# Side-chain swaps in a minibinder against a DUF3764 protein

The target is a DUF3764 domain-containing protein from Pseudomonadota, possibly a single domain of it. The site is a largely helical surface beside a strand, where methionines and other nonpolar residues mix with charged ones.

Target sequence: MKLIMNFEVSKGYETWKKAFLANEPMRQRHNINLLAYGHADDNENNVYSVIEIPAMEVMQDMLKDPDMVTLRENAGVILETQSMIKLVE

Starting design, an 88-residue helical minibinder: SELMERFFRIFRRERERLRRTVAEGLREEFDRVMDDLEEILRRSPEFEEYLERLRRELSEEEVREQMRRVAFSDIRQQLQVIRLMAQQ

The two are predicted to dock like this:
């Protein structure tokens, strides 16, 4: 299944991108495929990503991974702004 | 450790506040997910080192505020997933 993630970042897009791309081993550990990412054309701090996961339980487990706590802080994700959209094909 | 126990006092307070917003039919799942999350973090040297880094780098007031922010945000993200799973 595919999810659209959206959030704002507080430490700049390039800081987020560097941390996010470096986290590929964590995505592989949870069977997560990164399909797309970027920021809104009119707001460099408004980030979107598209991921593919086997099931929603995978997302539930990934959010419990202590590496995610560290990642969010280092990448500057403003969690109060975060949303998820489940895509139905 | 003292930092870990301090964090989990804050975590349980935020958990109780957010639990009141959870639909009755989802509370058992919420409780299960929160118990599991708490156990995972309690046993994580990586999370303990993160809290130690906060203490080294921030004032006492800032540490408390950061712990509350982390607790609230982690619980809120799990709620989002629980609600999405219920829509299936």
């Amino acid at each position: 299944m595919k999810l659209i993630m959206n959030f704002e970042v507080s430490k700049g897009y390039e800081t987020w991108k560097k941390a996010f791309l470096a986290n590929e081993p964590m995505r592989q550990r949870h069977n997560i495929n990164l399909l797309a990412y970027g920021h809104a054309d009119d707001n460099e701090n408004n980030v979107y990503s598209v991921i593919e996961i086997p099931a929603m339980e995978v997302m539930q487990d990934m959010l419990k991974d202590p590496d995610m706590v560290t990642l969010r802080e280092n990448a500057g994700v403003i969690l109060e702004t975060q949303s998820m959209i489940k895509l139905v094909e | 450790s003292e930092l870990m126990e301090r964090f989990f006092r804050i975590f349980r307070r935020e958990r109780e506040r957010l639990r009141r917003t959870v639909a009755e039919g989802l509370r058992e799942e919420f409780d299960r997910v929160m118990d599991d999350l708490e156990e995972i973090l309690r046993r994580s040297p990586e999370f303990e080192e993160y809290l130690e880094r906060l203490r080294r780098e921030l004032s006492e007031e800032e540490v408390r505020e950061q712990m509350r922010r982390v607790a609230f945000s982690d619980i809120r993200q799990q709620l989002q997933v629980i609600r999405l799973m219920a829509q299936q």

All structures here are models, and every gain or loss in binding comes from computation, with nothing measured.

At the start, binder helix 2 lies against target Q60, K64 and P66, and helix 3 against target V69 and E73. Helix 4 spans a broad patch that includes target M56, L63, R72, L79 and M84. Each candidate applies its swaps to the current lead, the best binder so far.

## V33A, S44F and D74S

Together, V33A, S44F and D74S make predicted binding much weaker than in the starting design. Alanine in helix 2 only grazes target Q60, where valine packed, while the loop phenylalanine lies against target P66 and D67. Serine in helix 4 gives up the salt bridge to target R72. The lost packing and charge pair may outweigh what the ring adds.

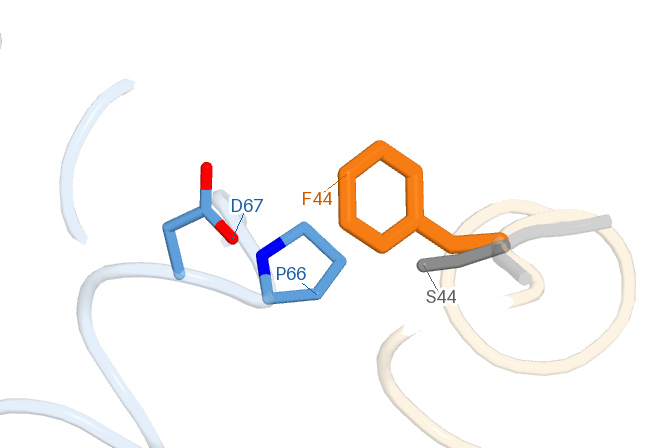
S44F beside target P66 and D67, with the old side chain gray, the new one orange and target residues blue. Throughout, dashed lines are the polar contacts of just the one model drawn; the text counts only contacts that most of the models share.

## F47W and V81A

Predicted binding is sharply reduced by F47W and V81A, and the model finds no reliable placement for the binder. In the current lead, F47 in helix 3 rests on target V69, and V81 in helix 4 sits among target M56, M59, Q60 and M84. Tryptophan may crowd the first spot, and alanine probably underfills the second.

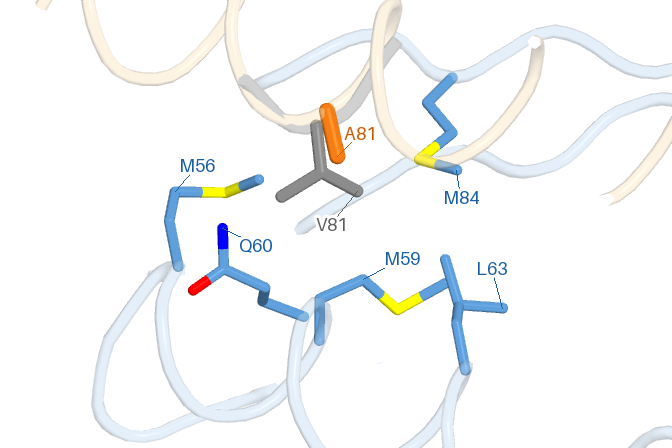
V81A laid onto the earlier design's pose, with target M56, M59, Q60, L63 and M84.

## V33S and E46S

With V33S and E46S, predicted binding is stronger. Binder S33 trades packing on target Q60 for a hydrogen bond to K64. In helix 3, a glutamate that skimmed target P66 becomes a serine that hydrogen bonds to target D67. Small hydroxyl groups seem to suit these charged partners, and removing an acid near D67 may ease repulsion, though neither swap is tested alone. This candidate becomes the current lead, carrying both forward.

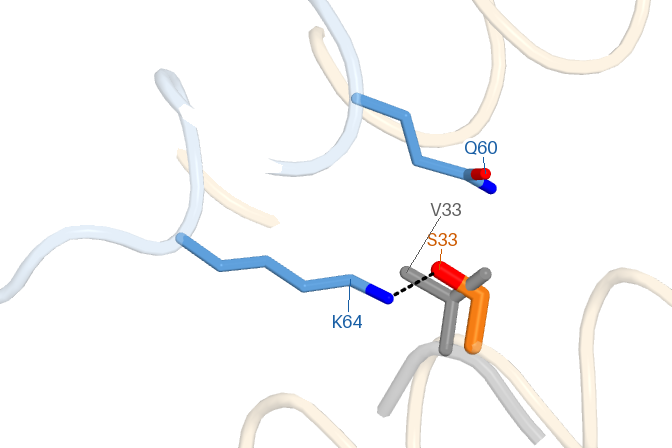
V33S with target Q60 and K64.

## L37D, S44D and R53A

The combination of L37D, S44D and R53A is predicted to be very harmful, and its pose is uncertain. In the current lead, binder L37 and S44 lie against target K64 and P66, while R53 in helix 3 pairs with target E73. The swaps remove that positive charge and put carboxylates at packing positions, where shedding water is probably costly.

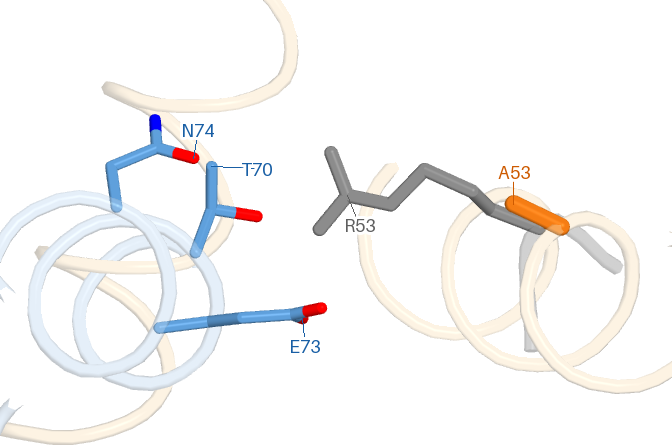
R53A superimposed on the earlier design's pose, with target T70, E73 and N74.

## S33Y and S73L

S33Y and S73L leave predicted binding far weaker, with no dependable model of the complex. In the current lead, S33 hydrogen bonds to target K64, and S73 in helix 4 fits against target L79 while bonding to Q82. Both replacements are much larger and may lack room.

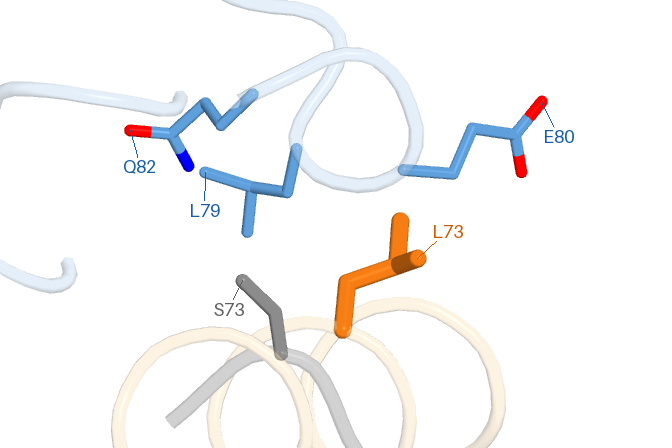
S73L with target L79, E80 and Q82.

## E29M, S33I and Y50V

Predicted binding falls steeply with E29M, S33I and Y50V, and the binder cannot be placed with confidence. Binder E29 in helix 2 had only marginal contact with target Q60. Isoleucine cannot supply the serine's hydrogen bond to target K64, and valine in helix 3 is probably too short to cover target V69 and E73 as tyrosine does.

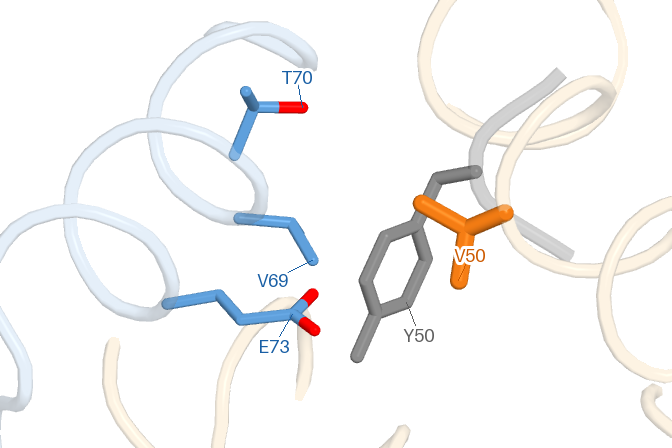
Y50V laid onto the earlier design's pose, with target V69, T70 and E73.

## Q66K and Q77D

For the candidate with Q66K and Q77D, predicted binding is reduced. Both helix 4 residues form new salt bridges, K66 with target E73 and D77 with target R72. However, position 77 stops packing against target L63, and binder S46 and S73 lose their hydrogen bonds to target D67 and Q82. The added charge pairs apparently do not repay these losses.

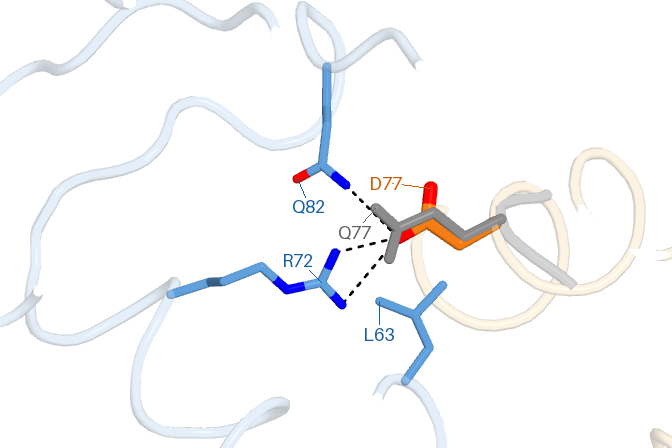
Q77D with target L63, R72 and Q82.

## E16A and D36E

Swapping in E16A and D36E is predicted to be harmful. Binder position 16, in helix 1, has no lasting contact either way, and E36 in helix 2 keeps the aspartate's packing and salt bridge with target K64. Elsewhere, binder S73 loses its bond to target Q82 while binder Q66 bonds to target E73. The contacts offer no clear explanation.

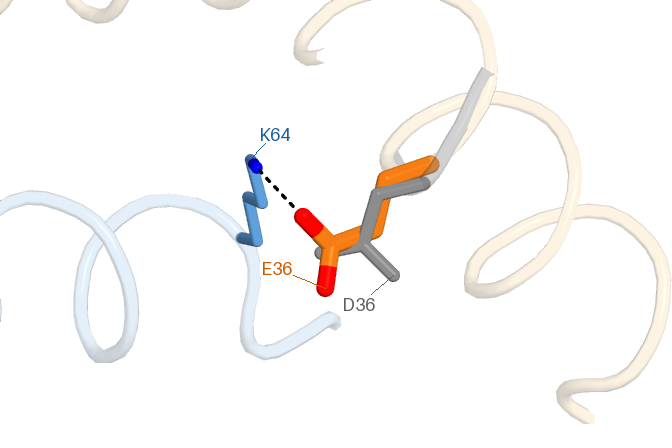
D36E with target K64.

## L37E, S44D and L84R

L37E, S44D and L84R greatly weaken predicted binding, and no trustworthy pose emerges. Acids again replace the binder residues that rest on target K64 and P66. In helix 4, L84 had packed against target M56, M84 and K86, and methionines flanked by a positive charge are probably poor company for arginine.

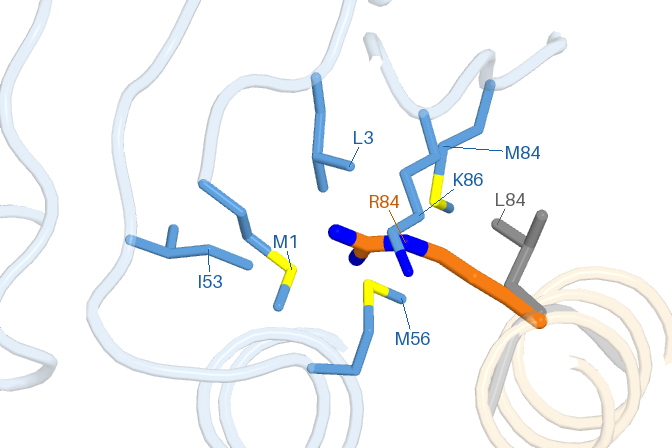
L84R overlaid on the earlier design's pose, with target M1, L3, I53, M56, M84 and K86.

## F72A and R76K

Predicted binding is weaker with F72A and R76K, both in helix 4. Binder position 72 makes no consistent contact before or after. Binder R76 hydrogen bonds to the backbone of target Q82, whereas lysine holds no stable contact here. Arginine's longer reach and broad donor group may matter, though the missing phenylalanine could also affect the binder itself.

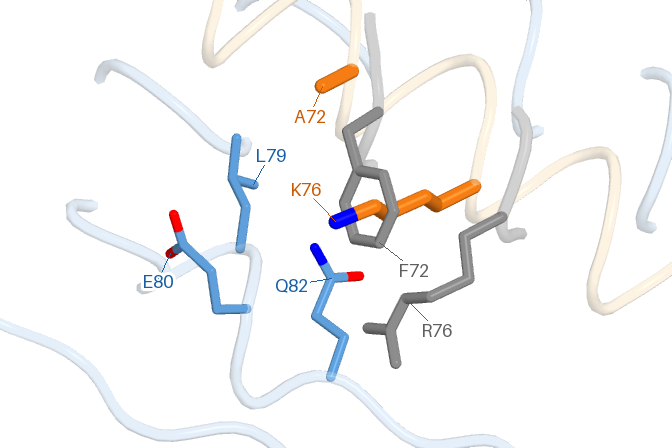
R76K and F72A with target L79, E80 and Q82.

## S44E, Q77S and Q88K

A large drop in predicted binding follows S44E, Q77S and Q88K. Binder E44 still meets target P66, S77 keeps the glutamine's contacts with target L63, R72 and Q82, and the terminal residue loses only glancing contacts. Binder S46 and S73 lose their hydrogen bonds to the target, but other contacts appear, so the size of the drop is poorly explained.

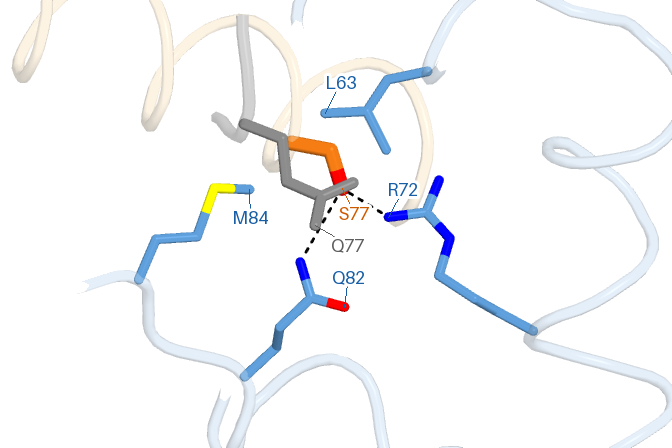
Q77S with target L63, R72, Q82 and M84.

## S33T and D36E

The pair S33T and D36E is predicted to be strongly harmful. Binder E36 keeps the salt bridge to target K64, but T33 only brushes that lysine and makes no hydrogen bond despite its hydroxyl. Each swap adds just one carbon, which suggests that the geometry around target K64 is exacting.

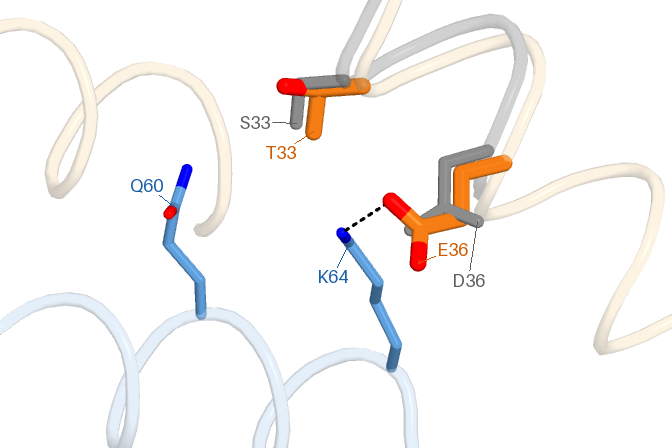
D36E and S33T with target Q60 and K64.

## S73T, Q77F and L84E

With S73T, Q77F and L84E, predicted binding is much reduced. Binder T73 stays on target L79 and bonds to its backbone instead of to Q82. F77 packs against target L63, Q82 and S83 but cannot hydrogen bond to R72. Binder E84 and V81 both lack the earlier packing on target M84. A ring at a polar position and an acid at a nonpolar one are plausible costs.

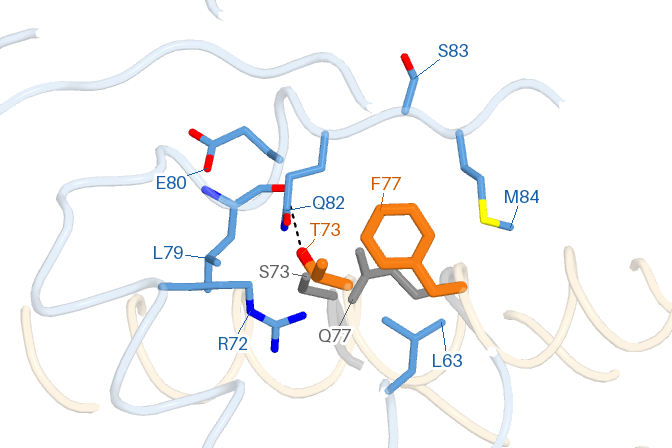
Q77F and S73T with target L63, R72, L79, E80, Q82, S83 and M84.

## F7Y, S73A and Q77D

Predicted binding is improved by F7Y, S73A and Q77D. Binder Y7 in helix 1 has no regular target contact, and A73 still rests on target L79 without the hydrogen bond to Q82. D77 keeps the packing on target L63 and takes over the salt bridge to target R72 from binder D74. Binder R76 gains a bond to the backbone of target L79 and packing on Q82.

Q77D also appeared in a losing candidate, so its value may depend on its neighbours. Alanine, small and helix-favoring, perhaps lets this stretch settle better. All three swaps pass into the current lead.

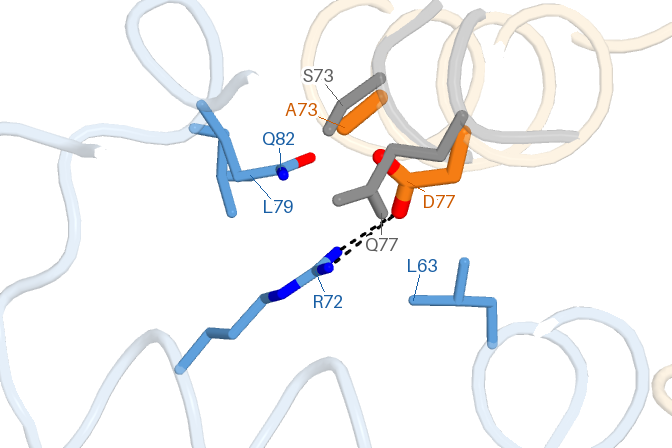
Q77D and S73A with target L63, R72, L79 and Q82.

## R53Q, Q78K and V81I

Against the updated lead, R53Q, Q78K and V81I give far weaker predicted binding. Binder position 53 remains peripheral. In helix 4, K78 moves the backbone hydrogen bond from target Q60 to L63, and I81 adds packing on target M59 and L63. Meanwhile binder S33, L37 and position 78 lose their hold on target K64, and binder F47 leaves target V69. Extra bulk, or a positive charge near K64, may unsettle the neighbouring helices.

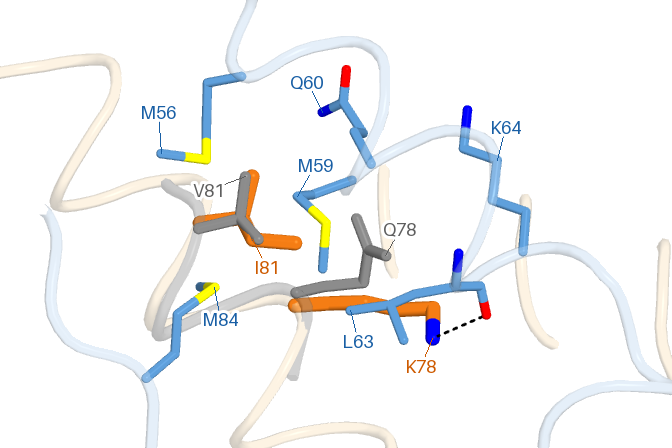
V81I and Q78K with target M56, M59, Q60, L63, K64 and M84.

## D74A, R76K and I82F

The candidate bearing D74A, R76K and I82F has reduced predicted binding. Binder positions 74 and 82 lose only faint contacts with target L63 and Q60. K76 bonds to the target backbone at E80 and Q82, where arginine used L79 and Q82, and no longer packs against Q82. This again hints at a preference for arginine without isolating it.

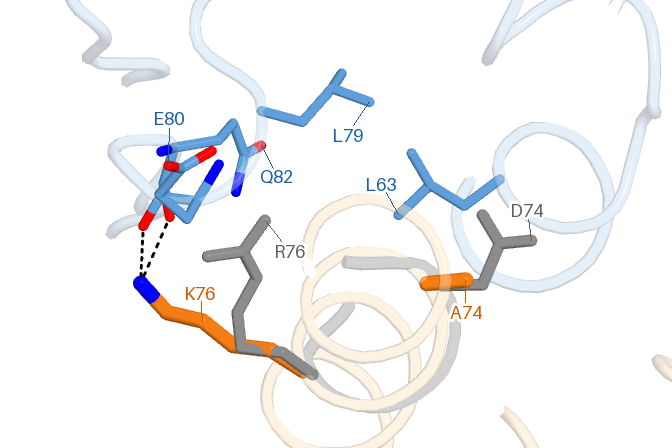
R76K and D74A with target L63, L79, E80 and Q82.

## R53M and Q80K

R53M with Q80K is predicted to be highly harmful. Binder R53 only skirted target E73, as binder Q80 did target Q82, S83 and M84, and neither replacement holds a contact. Yet the binder shifts, so that its Y50 loses a hydrogen bond to target E73 and its R76 lets go of target Q82. The contacts do not reveal why it moves.

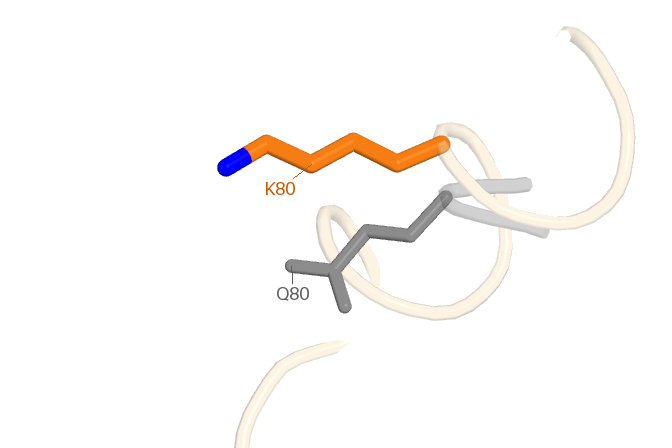
Q80K, with the old binder laid onto the new pose and no target residue near enough to draw.

## R76E and D77G

Predicted binding is far weaker after R76E and D77G. The binder changes position, and neither residue stays in touch with the target. Glutamate cannot donate arginine's hydrogen bonds to the backbone of target L79 and Q82. Glycine has no side chain for target L63 or R72 and may also loosen helix 4.

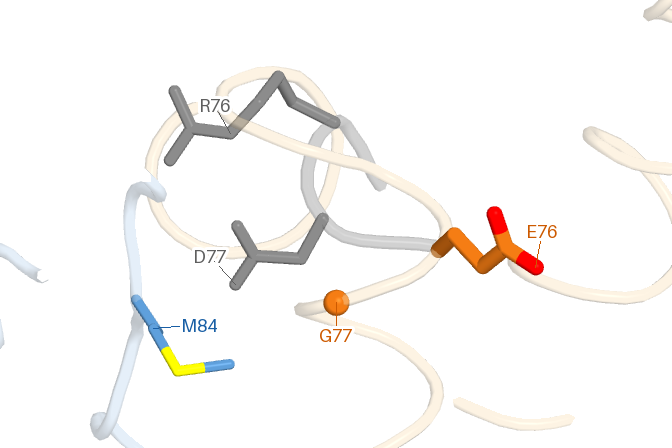
R76E and D77G with target M84, the old binder laid onto the new pose.

## F7Y, V33S, E46S, S73A and Q77D together

The best design overall carries these five swaps. Its predicted binding is much stronger than the starting design's, and its interface is modelled with confidence.

Final sequence: SELMERYFRIFRRERERLRRTVAEGLREEFDRSMDDLEEILRRSPSFEEYLERLRRELSEEEVREQMRRVAFADIRDQLQVIRLMAQQ

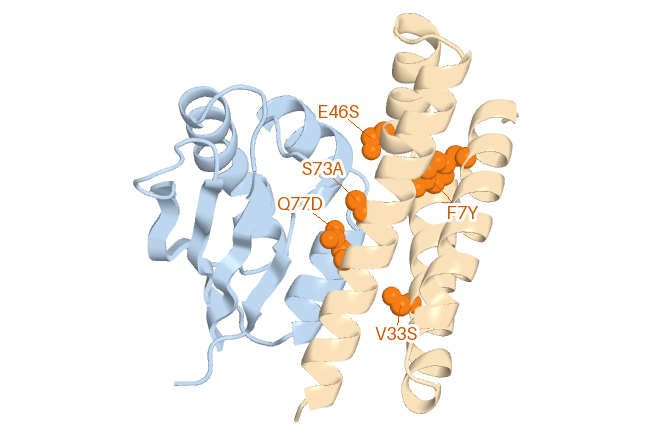
The whole final complex, with the target pale blue, the binder pale orange and side chains that differ from the start as orange spheres.

## What the predictions favor

Because swaps always come in groups, preferences at single positions are inferences.

On binder helix 4, the predictions favor nonpolar V81, L84 and M85 over the patch around target M56 and M84. They also favor a small residue at 73 against target L79, arginine at 76 for the target backbone at L79 and Q82, and glutamine at 78 for the backbone of target Q60. Target R72 suits an acidic partner, supplied by binder D77 in the company of A73 and Y7, and binder R69 pairs with target E80.

On helix 2, binder S33, D36 and L37 give target K64 a hydrogen bond, a counter-charge and nonpolar packing. Binder I40, L41 and the small loop residue S44 cover target P66. On helix 3, binder S46 bonds to target D67, while aromatic F47 and Y50 cover target V69, with the tyrosine also bonding to target E73.

The predictions disfavor binders with residues larger than serine at 33 or 73, a longer acid at 36, acids at 37 or 44, charges at 84, or replacements for R76 or V81. An added salt bridge or extra packing is no guarantee of stronger predicted binding, particularly when existing contacts are lost along the way.